Side-chain swaps in a nanobody modelled against a carboxymuconolactone decarboxylase

A binder for this site on carboxymuconolactone decarboxylase from Sphingomonadaceae had to fit a helical surface on which aromatic and aliphatic side chains lay among charged and polar ones. The problem was to cover the nonpolar groups without stranding the polar groups away from both water and a partner. Nothing was tested at the bench, and all structures and changes in binding came from computation.

Target sequence: MTDTIEGRRNLGFALMGEMMGQQFADGARAKYEAGGFAADLVDIGARNAFAEAWGRPGLDRRSRSLFTLGILFTLGFARETKYHVNIALENGLTQTEIEELIYQALVYAGYPAASQGATAIEEVFRERGLIK

Starting nanobody sequence: QVQLVESGGGLVQPGGSLRLSCAASRSLDDFIIVGWYRQAPGKERESVASHTVGFGTNYADSVKGRFTISRDNAKNTVYLQMNSLKPEDTAVYYCTTVRWTNPGTSWGQGTQVTVSS

Predicted starting complex, target first:
Amino acid sequence: MTDTIEGRRNLGFALMGEMMGQQFADGARAKYEAGGFAADLVDIGARNAFAEAWGRPGLDRRSRSLFTLGILFTLGFARETKYHVNIALENGLTQTEIEELIYQALVYAGYPAASQGATAIEEVFRERGLIK
Amino acid sequence: QVQLVESGGGLVQPGGSLRLSCAASRSLDDFIIVGWYRQAPGKERESVASHTVGFGTNYADSVKGRFTISRDNAKNTVYLQMNSLKPEDTAVYYCTTVRWTNPGTSWGQGTQVTVSS
């Protein structure tokens, strides 16, 4: 059962490892267990962002990644956008589908958001060897 | 591609100190994670210290209070200060990074630390 606080925390860290990489998840758990400044933010992230949002069955992770990228394009968080392009690939989006988000964002969020998104996607795709 | 070059290892007596350096071929701002792993003879590699953007610095329980990770962004260099060294700290120490653009861990070639009388 994942209905306990500990069960949700463990589910949250497991999802974090699947989506953000195991080294990231290990660091997050260690930060929480150390109990220092803002350690509760990590616990809230694991339980509420991952277990209670990403882990909900009503929308699949692929669709959640599409939505999340749209938000990040608009907010202009370049580093987080790059990391979530990787998460989107892990959650089953194709290169073509991710590129299409640039054009969708242009219409509704404007050229600066679309351009920021395009740069982030291009950097990730080049680093992963998916384009030249 | 990230090149990571460790230096500063060597032979040291118990209770001694060493400072490891890791020169990166890219800006440290390109990394979401920088860190240090070690591998002792016959053992699995283990995380020693790391810094992750968003939730800060973490140390293995066995090195807390003795080791400190730090960085110099202008020099693209990550450090591991190791104090009060013990024979069980004997290992090859590896610098590691994870880029924002690629979730795979990049590894240096390693530097040997030997703690013995």
């Amino acid at each position: 059962m994942t209905d306990t606080i500990e069960g949700r925390r463990n589910l949250g860290f497991a999802l974090m490892g699947e989506m953000m990489g195991q080294q990231f998840a290990d660091g997050a758990r260690a930060k929480y267990e150390a109990g220092g400044f803002a350690a509760d933010l990590v616990d809230i992230g694991a339980r509420n962002a991952f277990a209670e949002a990403w882990g909900r069955p009503g929308l699949d992770r692929r669709s959640r990644s599409l939505f999340t990228l749209g938000i990040l394009f608009t907010l202009g968080f370049a580093r987080e956008t790059k990391y979530h392009v990787n998460i989107a690939l892990e959650n089953g989006l194709t290169q073509t589908e991710i590129e299409e988000l640039i054009y969708q964002a242009l219409v509704y969020a404007g050229y600066p958001a679309a351009s920021q998104g395009a740069t982030a996607i291009e950097e990730v795709f080049r680093e992963r060897g998916l384009i030249k | 591609q990230v090149q990571l070059v460790e230096s500063g290892g060597g032979l040291v007596q118990p209770g001694g100190s060493l400072r490891l350096s890791c020169a990166a071929s890219r800006s440290l701002d390109d990394f979401i994670i920088v860190g240090w792993y070690r591998q002792a003879p016959g053992k699995e590699r283990e995380s020693v210290a790391s810094h992750t953007v968003g939730f800060g610095t973490n140390y293995a329980d066995s090195v807390k209070g003795r080791f400190t990770i730090s960085r110099d962004n202008a020099k693209n260099t990550v450090y591991l200060q190791m104090n009060s060294l013990k024979p069980e700290d004997t290992a090859v120490y590896y610098c590691t990074t994870v880029r924002w653009t690629n979730p795979g861990t990049s590894w240096g070639q390693g530097t040997q630390v030997t703690v013995s009388s």

Numbering ran sequentially along each chain and followed no antibody scheme. Swaps always refer to the binder, and each round was built on, and compared with, the best design so far.

Round 1 introduced R26N/I33H/T105Q, which was predicted to be strongly deleterious. In the binder, Arg26 of CDR1 had formed a salt bridge with target Glu127, Ile33 had rested against target Gln23 and Phe24, and Thr105 of CDR3 had hydrogen-bonded to that same glutamine. The variant could not be placed reliably on the target, so its contacts were unknown and no single swap could be blamed. The starting design was retained.

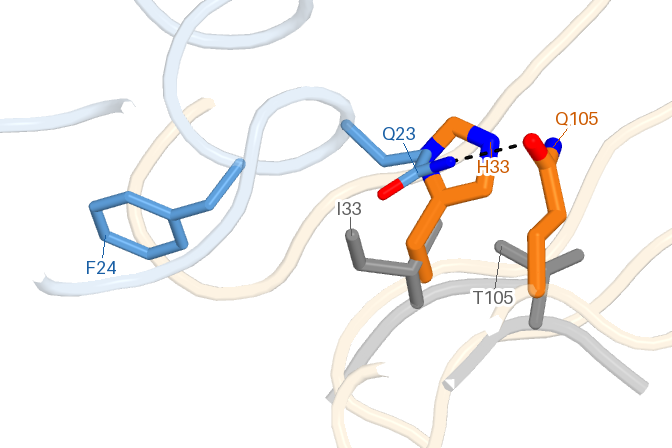
I33H and T105Q near target Gln23 and Phe24, with old side chains in gray, new ones in orange and target residues in blue. These views use one predicted model apiece and draw its polar contacts as dashes; a bond that most other predictions lack is treated as absent in the text.

In round 2, the CDR3 swap R99L was expected to enhance affinity. The arginine's salt bridge with target Glu127 gave way to leucine packing against the same residue, and binder Asn102 gained contact with target Arg128. Because binder Arg26 already paired with Glu127, a second positive charge may have added little for the cost of shedding its water. Leu99 was carried forward.

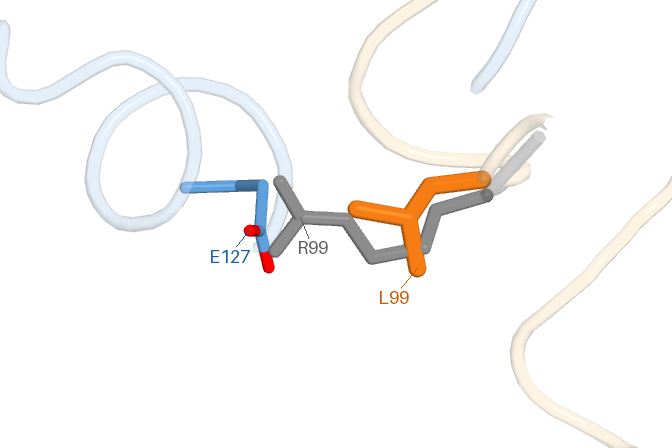
R99L beside target Glu127.

N58M/L99N/T105N, in round 3, was expected to reduce affinity sharply and was discarded. Binder Asn58 in CDR2 had lain against target Ala30 and Lys31 and hydrogen-bonded to the latter's backbone, which a methionine side chain could not readily do. The other swaps made position 99 polar again and replaced the hydroxyl that bonded to target Gln23. No dependable model of the complex emerged to separate these effects.

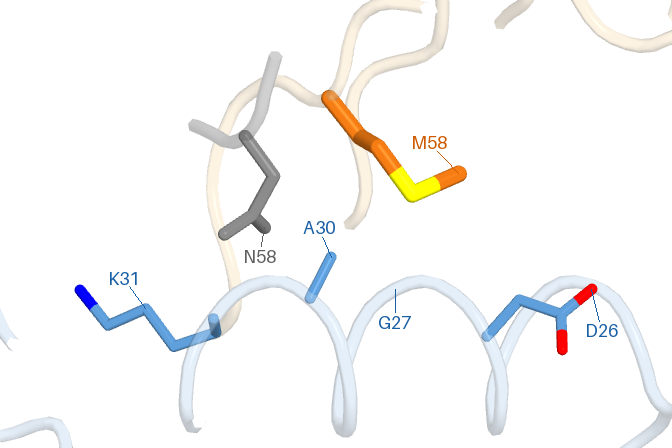
N58M among target Asp26, Gly27, Ala30 and Lys31.

Round 4 combined R26H/D29W/W100D and was predicted to be deleterious. Binder His26 held target Glu127 by a hydrogen bond in place of the salt bridge, and binder Trp29 bonded through its backbone to target Arg79, which the aspartate had only grazed. In CDR3, Asp100 formed salt bridges with target Arg79 and Lys82 but lost the tryptophan's packing on Arg79 and Tyr83. Binder Asn58 also released target Lys31. The new charge pairs apparently did not repay these losses, and the swaps were dropped.

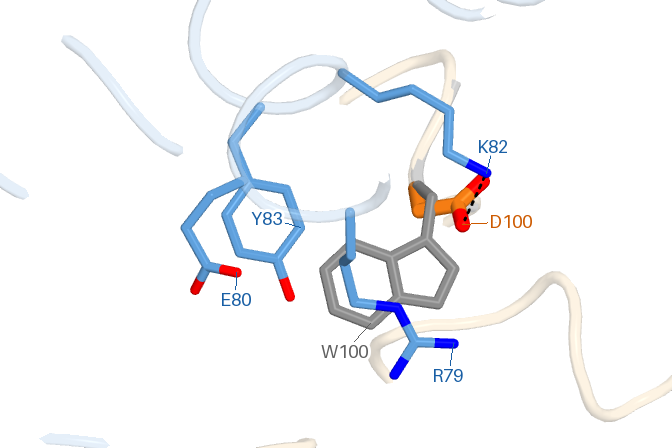
W100D with target Arg79, Glu80, Lys82 and Tyr83.

For R26M/I32F/W100H in round 5, the predicted effect was strongly deleterious, and the set was rejected. It removed the charge that paired with target Glu127, enlarged a CDR1 residue lying on target Phe24 and Tyr83, and shrank the ring lying on target Arg79 and Tyr83. The resulting binding mode was too uncertain to interpret.

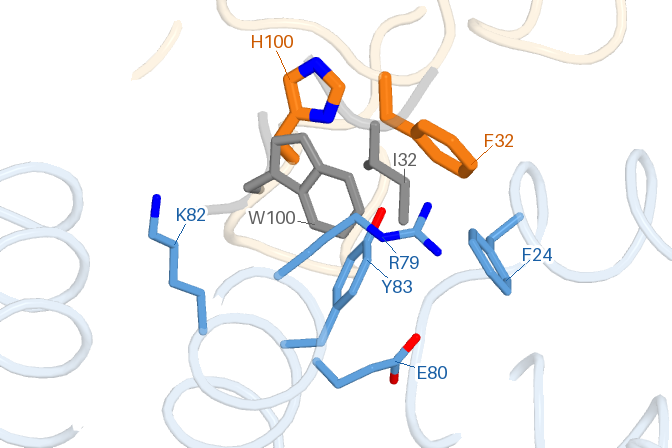
W100H and I32F near target Phe24, Arg79, Lys82 and Tyr83.

The CDR2 swap F55L, in round 6, was predicted to be neutral. Leucine preserved the packing on target Phe24 and Ala28 and the backbone hydrogen bond to target Lys31, but lost the ring's packing on target Val42 and Lys31. A smaller hydrophobic residue thus seemed adequate in this background, although Phe55 stayed in the best design so far.

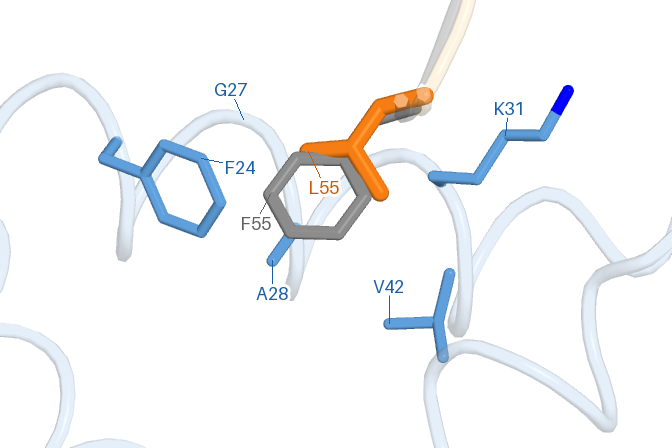
F55L with target Phe24, Gly27, Ala28, Lys31 and Val42.

Round 7 tested I32F alone, and affinity was expected to remain essentially unchanged. The ring kept the isoleucine's contacts with target Phe24 and Tyr83 and extended to target Met20, while binder Phe55 picked up target Gly27. The added nonpolar contact brought no evident advantage, and the swap was not adopted.

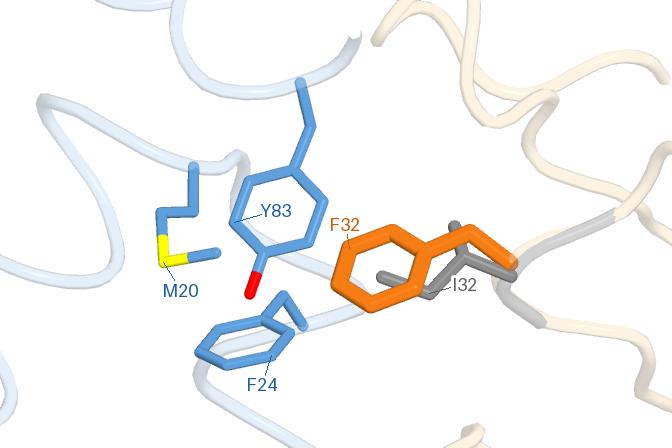
I32F with target Met20, Phe24 and Tyr83.

In round 8, I32F/T52I/Y59A was expected to enhance affinity greatly, and all three swaps were kept. Binder Phe32 again reached target Met20. In CDR2, Ile52 covered target Gly27 as well as Phe24, which the threonine had already touched, and Ala59 brushed target Ala30 where the tyrosine had made no lasting contact. Binder Tyr37 gained a hydrogen bond to target Asp26 and binder Asn58 settled against Gly27, although the binder loosened its hold on target Ala28 and Lys31 and brought its Asp61 near the like charge of target Glu33. Since I32F alone had been neutral, the gain probably required one or both CDR2 swaps. Isoleucine plausibly suited the nonpolar face around Gly27, but its share was not isolated.

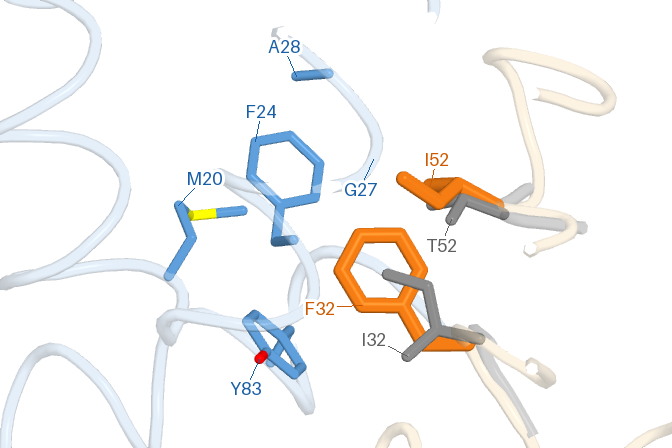
I32F and T52I with target Met20, Phe24, Gly27, Ala28 and Tyr83.

G35F followed in round 9 and was predicted to be deleterious. Where the CDR1 glycine had scarcely met target Gln23, the ring pressed on both Gln23 and Gly27. However, binder Ile33 lost Gln23, binder Asn58 lost Gly27, and the hydrogen bond from binder Tyr37 moved from target Asp26 to Gln23. The bulky ring seemed to displace its neighbours from surface they already covered, and Gly35 was retained.

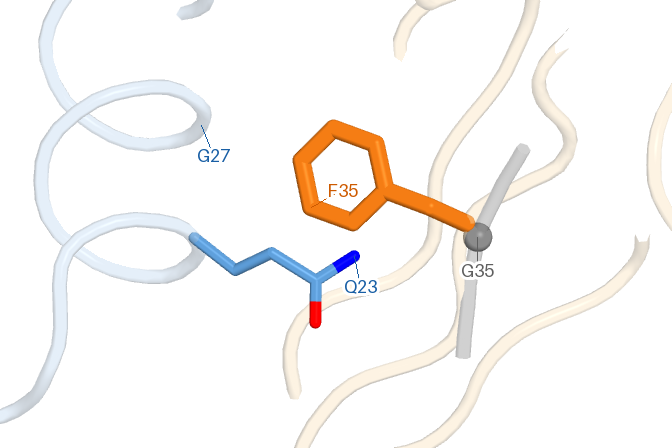
G35F against target Gln23 and Gly27.

Round 10 brought F55Y/T57W/G104R, a combination predicted to be beneficial and carried forward. Binder Tyr55 maintained the packing on target Phe24 and Val42 and the backbone hydrogen bond to target Lys31, and recovered contact with target Ala28. Binder Trp57, like the threonine before it, only skimmed Lys31, and position 104 in CDR3 had no persistent target contact before or after. The tyrosine supplied the visible change, but the contacts could not establish which swap was responsible.

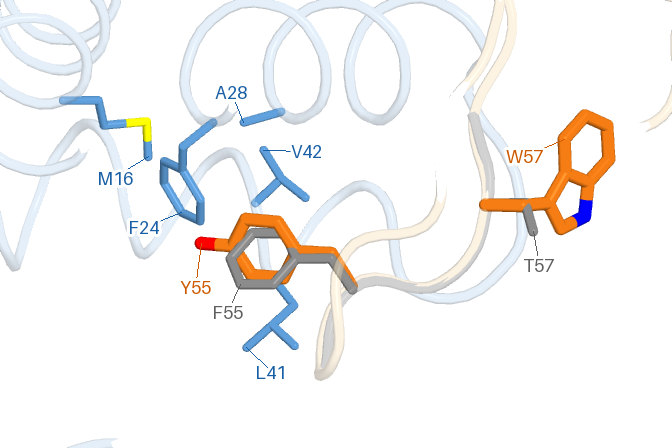
F55Y and T57W near target Met16, Phe24, Ala28, Leu41 and Val42.

A large reduction in affinity was expected for A59V/P103M/T105S in round 11, and it was set aside. Binder Val59 remained marginal to target Ala30. In CDR3, Met103 added target Met20 to the proline's contacts with Tyr83 and Asn86, whereas Ser105 lost the hydrogen bond to target Gln23. Binder Val98 left Tyr83, and binder Gln1 lost its backbone bond to target Glu127. Despite some new packing elsewhere, removing the rigid proline and the branched threonine may have unsettled the loop.

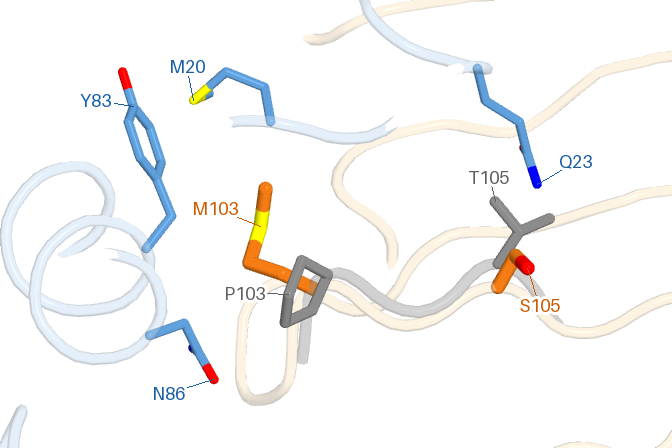
P103M and T105S with target Met20, Gln23, Tyr83 and Asn86.

Round 12, Y55I/W100E/N102Q, was predicted to be strongly deleterious and was not kept. Binder Ile55 exchanged target Ala28 for packing on Lys31 and lost the backbone hydrogen bond there. Binder Glu100 formed salt bridges with target Arg79 and Lys82 but gave up the backbone-to-backbone bond between Trp100 and target Tyr83. Binder Gln102 only grazed target Arg128, on which the asparagine had packed. Binder Val98 and Pro103 both withdrew from Tyr83, suggesting that CDR3 had shifted.

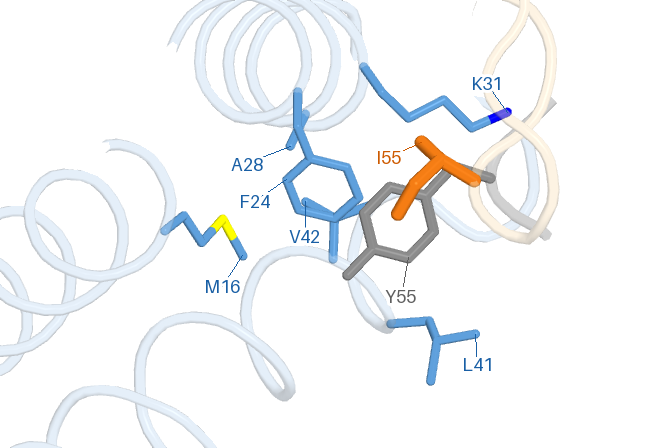
Y55I with target Met16, Phe24, Ala28, Lys31, Leu41 and Val42.

With V34M/Y55I/T101E in round 13, affinity was expected to fall steeply, and the best design so far stood. Position 34 in CDR1 stayed peripheral to target Gln23, and Ile55 behaved as before. Binder Glu101 kept the threonine's packing on target Lys82, Glu123, Val124 and Glu127 and its backbone bond to Asn86. It gained a salt bridge with Lys82 but lay close to Glu123, where repulsion may have offset the gain. Binder Val98 and Pro103 again left target Tyr83.

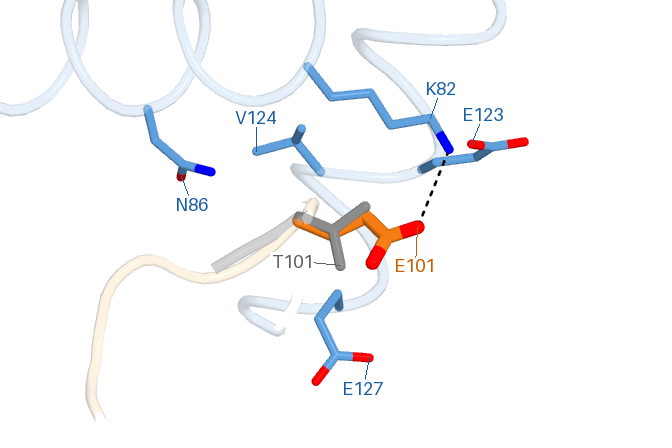
T101E among target Lys82, Asn86, Glu123, Val124 and Glu127.

I33T/Y55L/T96I, in round 14, was predicted to be highly deleterious and was rejected. Binder Thr33 gained a hydrogen bond to target Gln23 but no longer covered target Phe24, and binder Leu55 fell short of target Val42. In CDR3, Ile96 could not make the threonine's hydrogen bond to Gln23, and binder Thr105 lost its own as well. Target Tyr83 also traded contact with binder Val98 and Pro103 for packing with Trp100. Lost nonpolar cover and disrupted bonding around the glutamine could both have contributed.

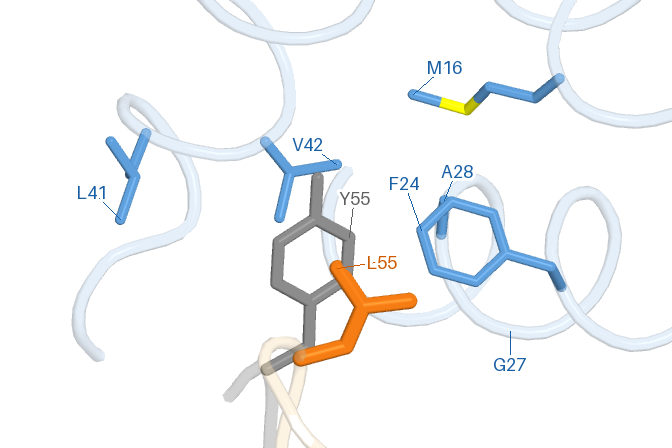
Y55L with target Met16, Phe24, Gly27, Ala28, Leu41 and Val42.

Round 15 introduced S50G/N58L/T105R, which was expected to reduce affinity substantially and was discarded. Binder Ser50 in CDR2 had lightly touched target Gln23 and Gly27, Asn58 had lain along target Gly27, Ala30 and Lys31, and Thr105 had bonded to Gln23. A long arginine may have fitted poorly in place of that threonine, but without a credible placement of the variant the cause remained open.

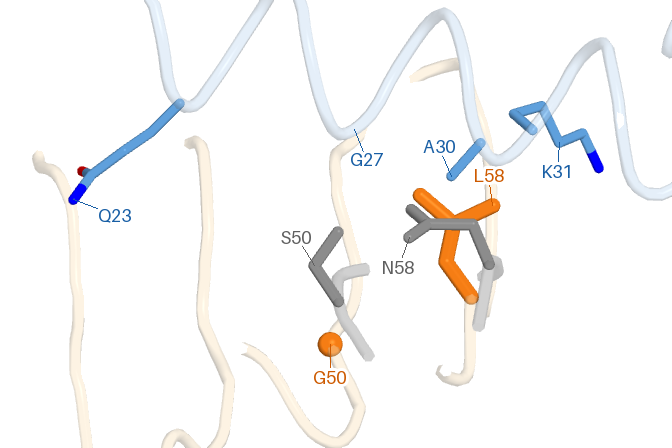
N58L and S50G near target Gln23, Gly27, Ala30 and Lys31.

In round 16, a strongly deleterious effect was predicted for S50H/V53Q/W100D. Binder His50 and Gln53, at CDR2 positions previously on the fringe of the interface, gained hydrogen bonds to target Gln23 and Arg79, respectively. Binder Asp100 again paired with target Arg79 and Lys82, but the tryptophan's packing on Arg79 and backbone bond to target Tyr83 disappeared, as did the contacts of binder Val98 and Pro103 with Tyr83. The added polar bonds seemed a poor exchange, and none of the swaps was kept.

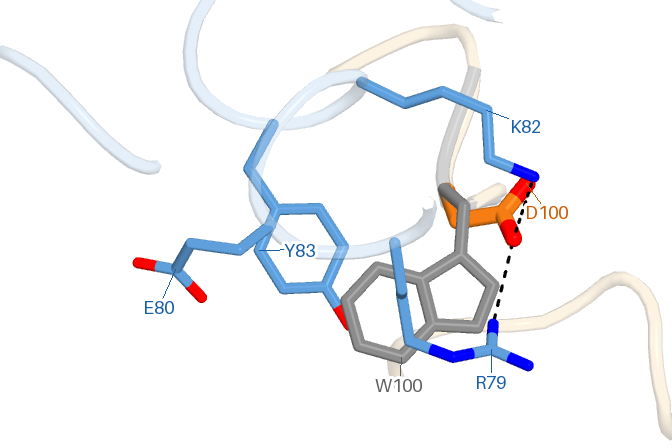
W100D beside target Arg79, Glu80, Lys82 and Tyr83.

Round 17 tested W100G alone, which was expected to reduce affinity severely and was rejected. The glycine made only faint contact with target Lys82, Tyr83 and Asn86, losing both the packing on Arg79 and the backbone bond to Tyr83. Binder Val98 and Pro103 also came away from Tyr83. This single swap suggested that the tryptophan both covered the arginine and held the surrounding loop in position.

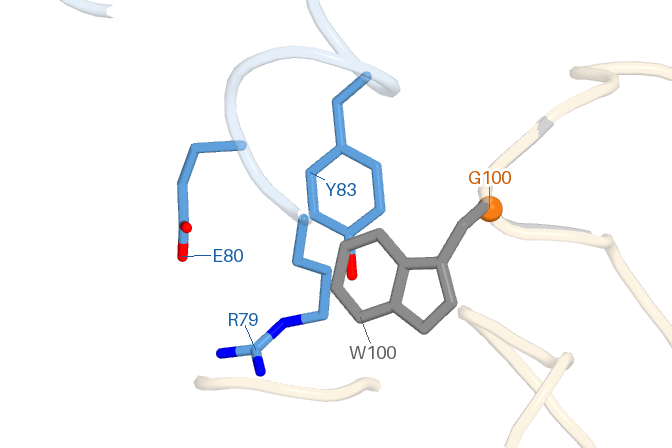
W100G with target Arg79, Glu80 and Tyr83.

The best design overall was that of round 10, carrying I32F/T52I/F55Y/T57W/Y59A/R99L/G104R. Its interface was modelled with confidence, and it was expected to have much higher affinity than the starting nanobody.

Final nanobody sequence: QVQLVESGGGLVQPGGSLRLSCAASRSLDDFFIVGWYRQAPGKERESVASHIVGYGWNAADSVKGRFTISRDNAKNTVYLQMNSLKPEDTAVYYCTTVLWTNPRTSWGQGTQVTVSS

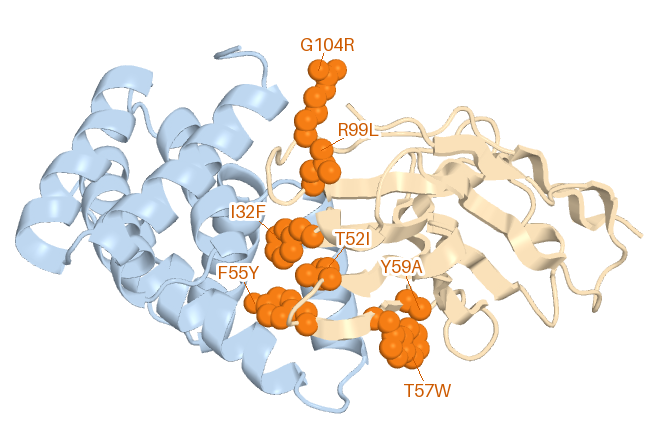
The whole final complex, with the target in pale blue, the binder in pale orange and side chains that differ from the start as orange spheres.

Taken together, the predictions favored hydrophobic cover around target Phe24, supplied by binder Phe32, Ile33, Ile52 and Tyr55, although isoleucine at 32 and leucine at 55 each matched phenylalanine when tested alone. In CDR3 they favored leucine over arginine at 99 and, most clearly, tryptophan at 100 against target Arg79, with binder Val98 and Pro103 seated on target Tyr83. The best design also kept binder Thr96 and Thr105 bonded to target Gln23, Arg26 paired with target Glu127, Asn58 along the target helix and an uncharged Thr101 beside target Glu123, though these were only ever varied in combination. The predictions disfavored bulk at binder position 35, glycine at 100, and every combination that placed an acid at 100 or 101, even where new salt bridges formed.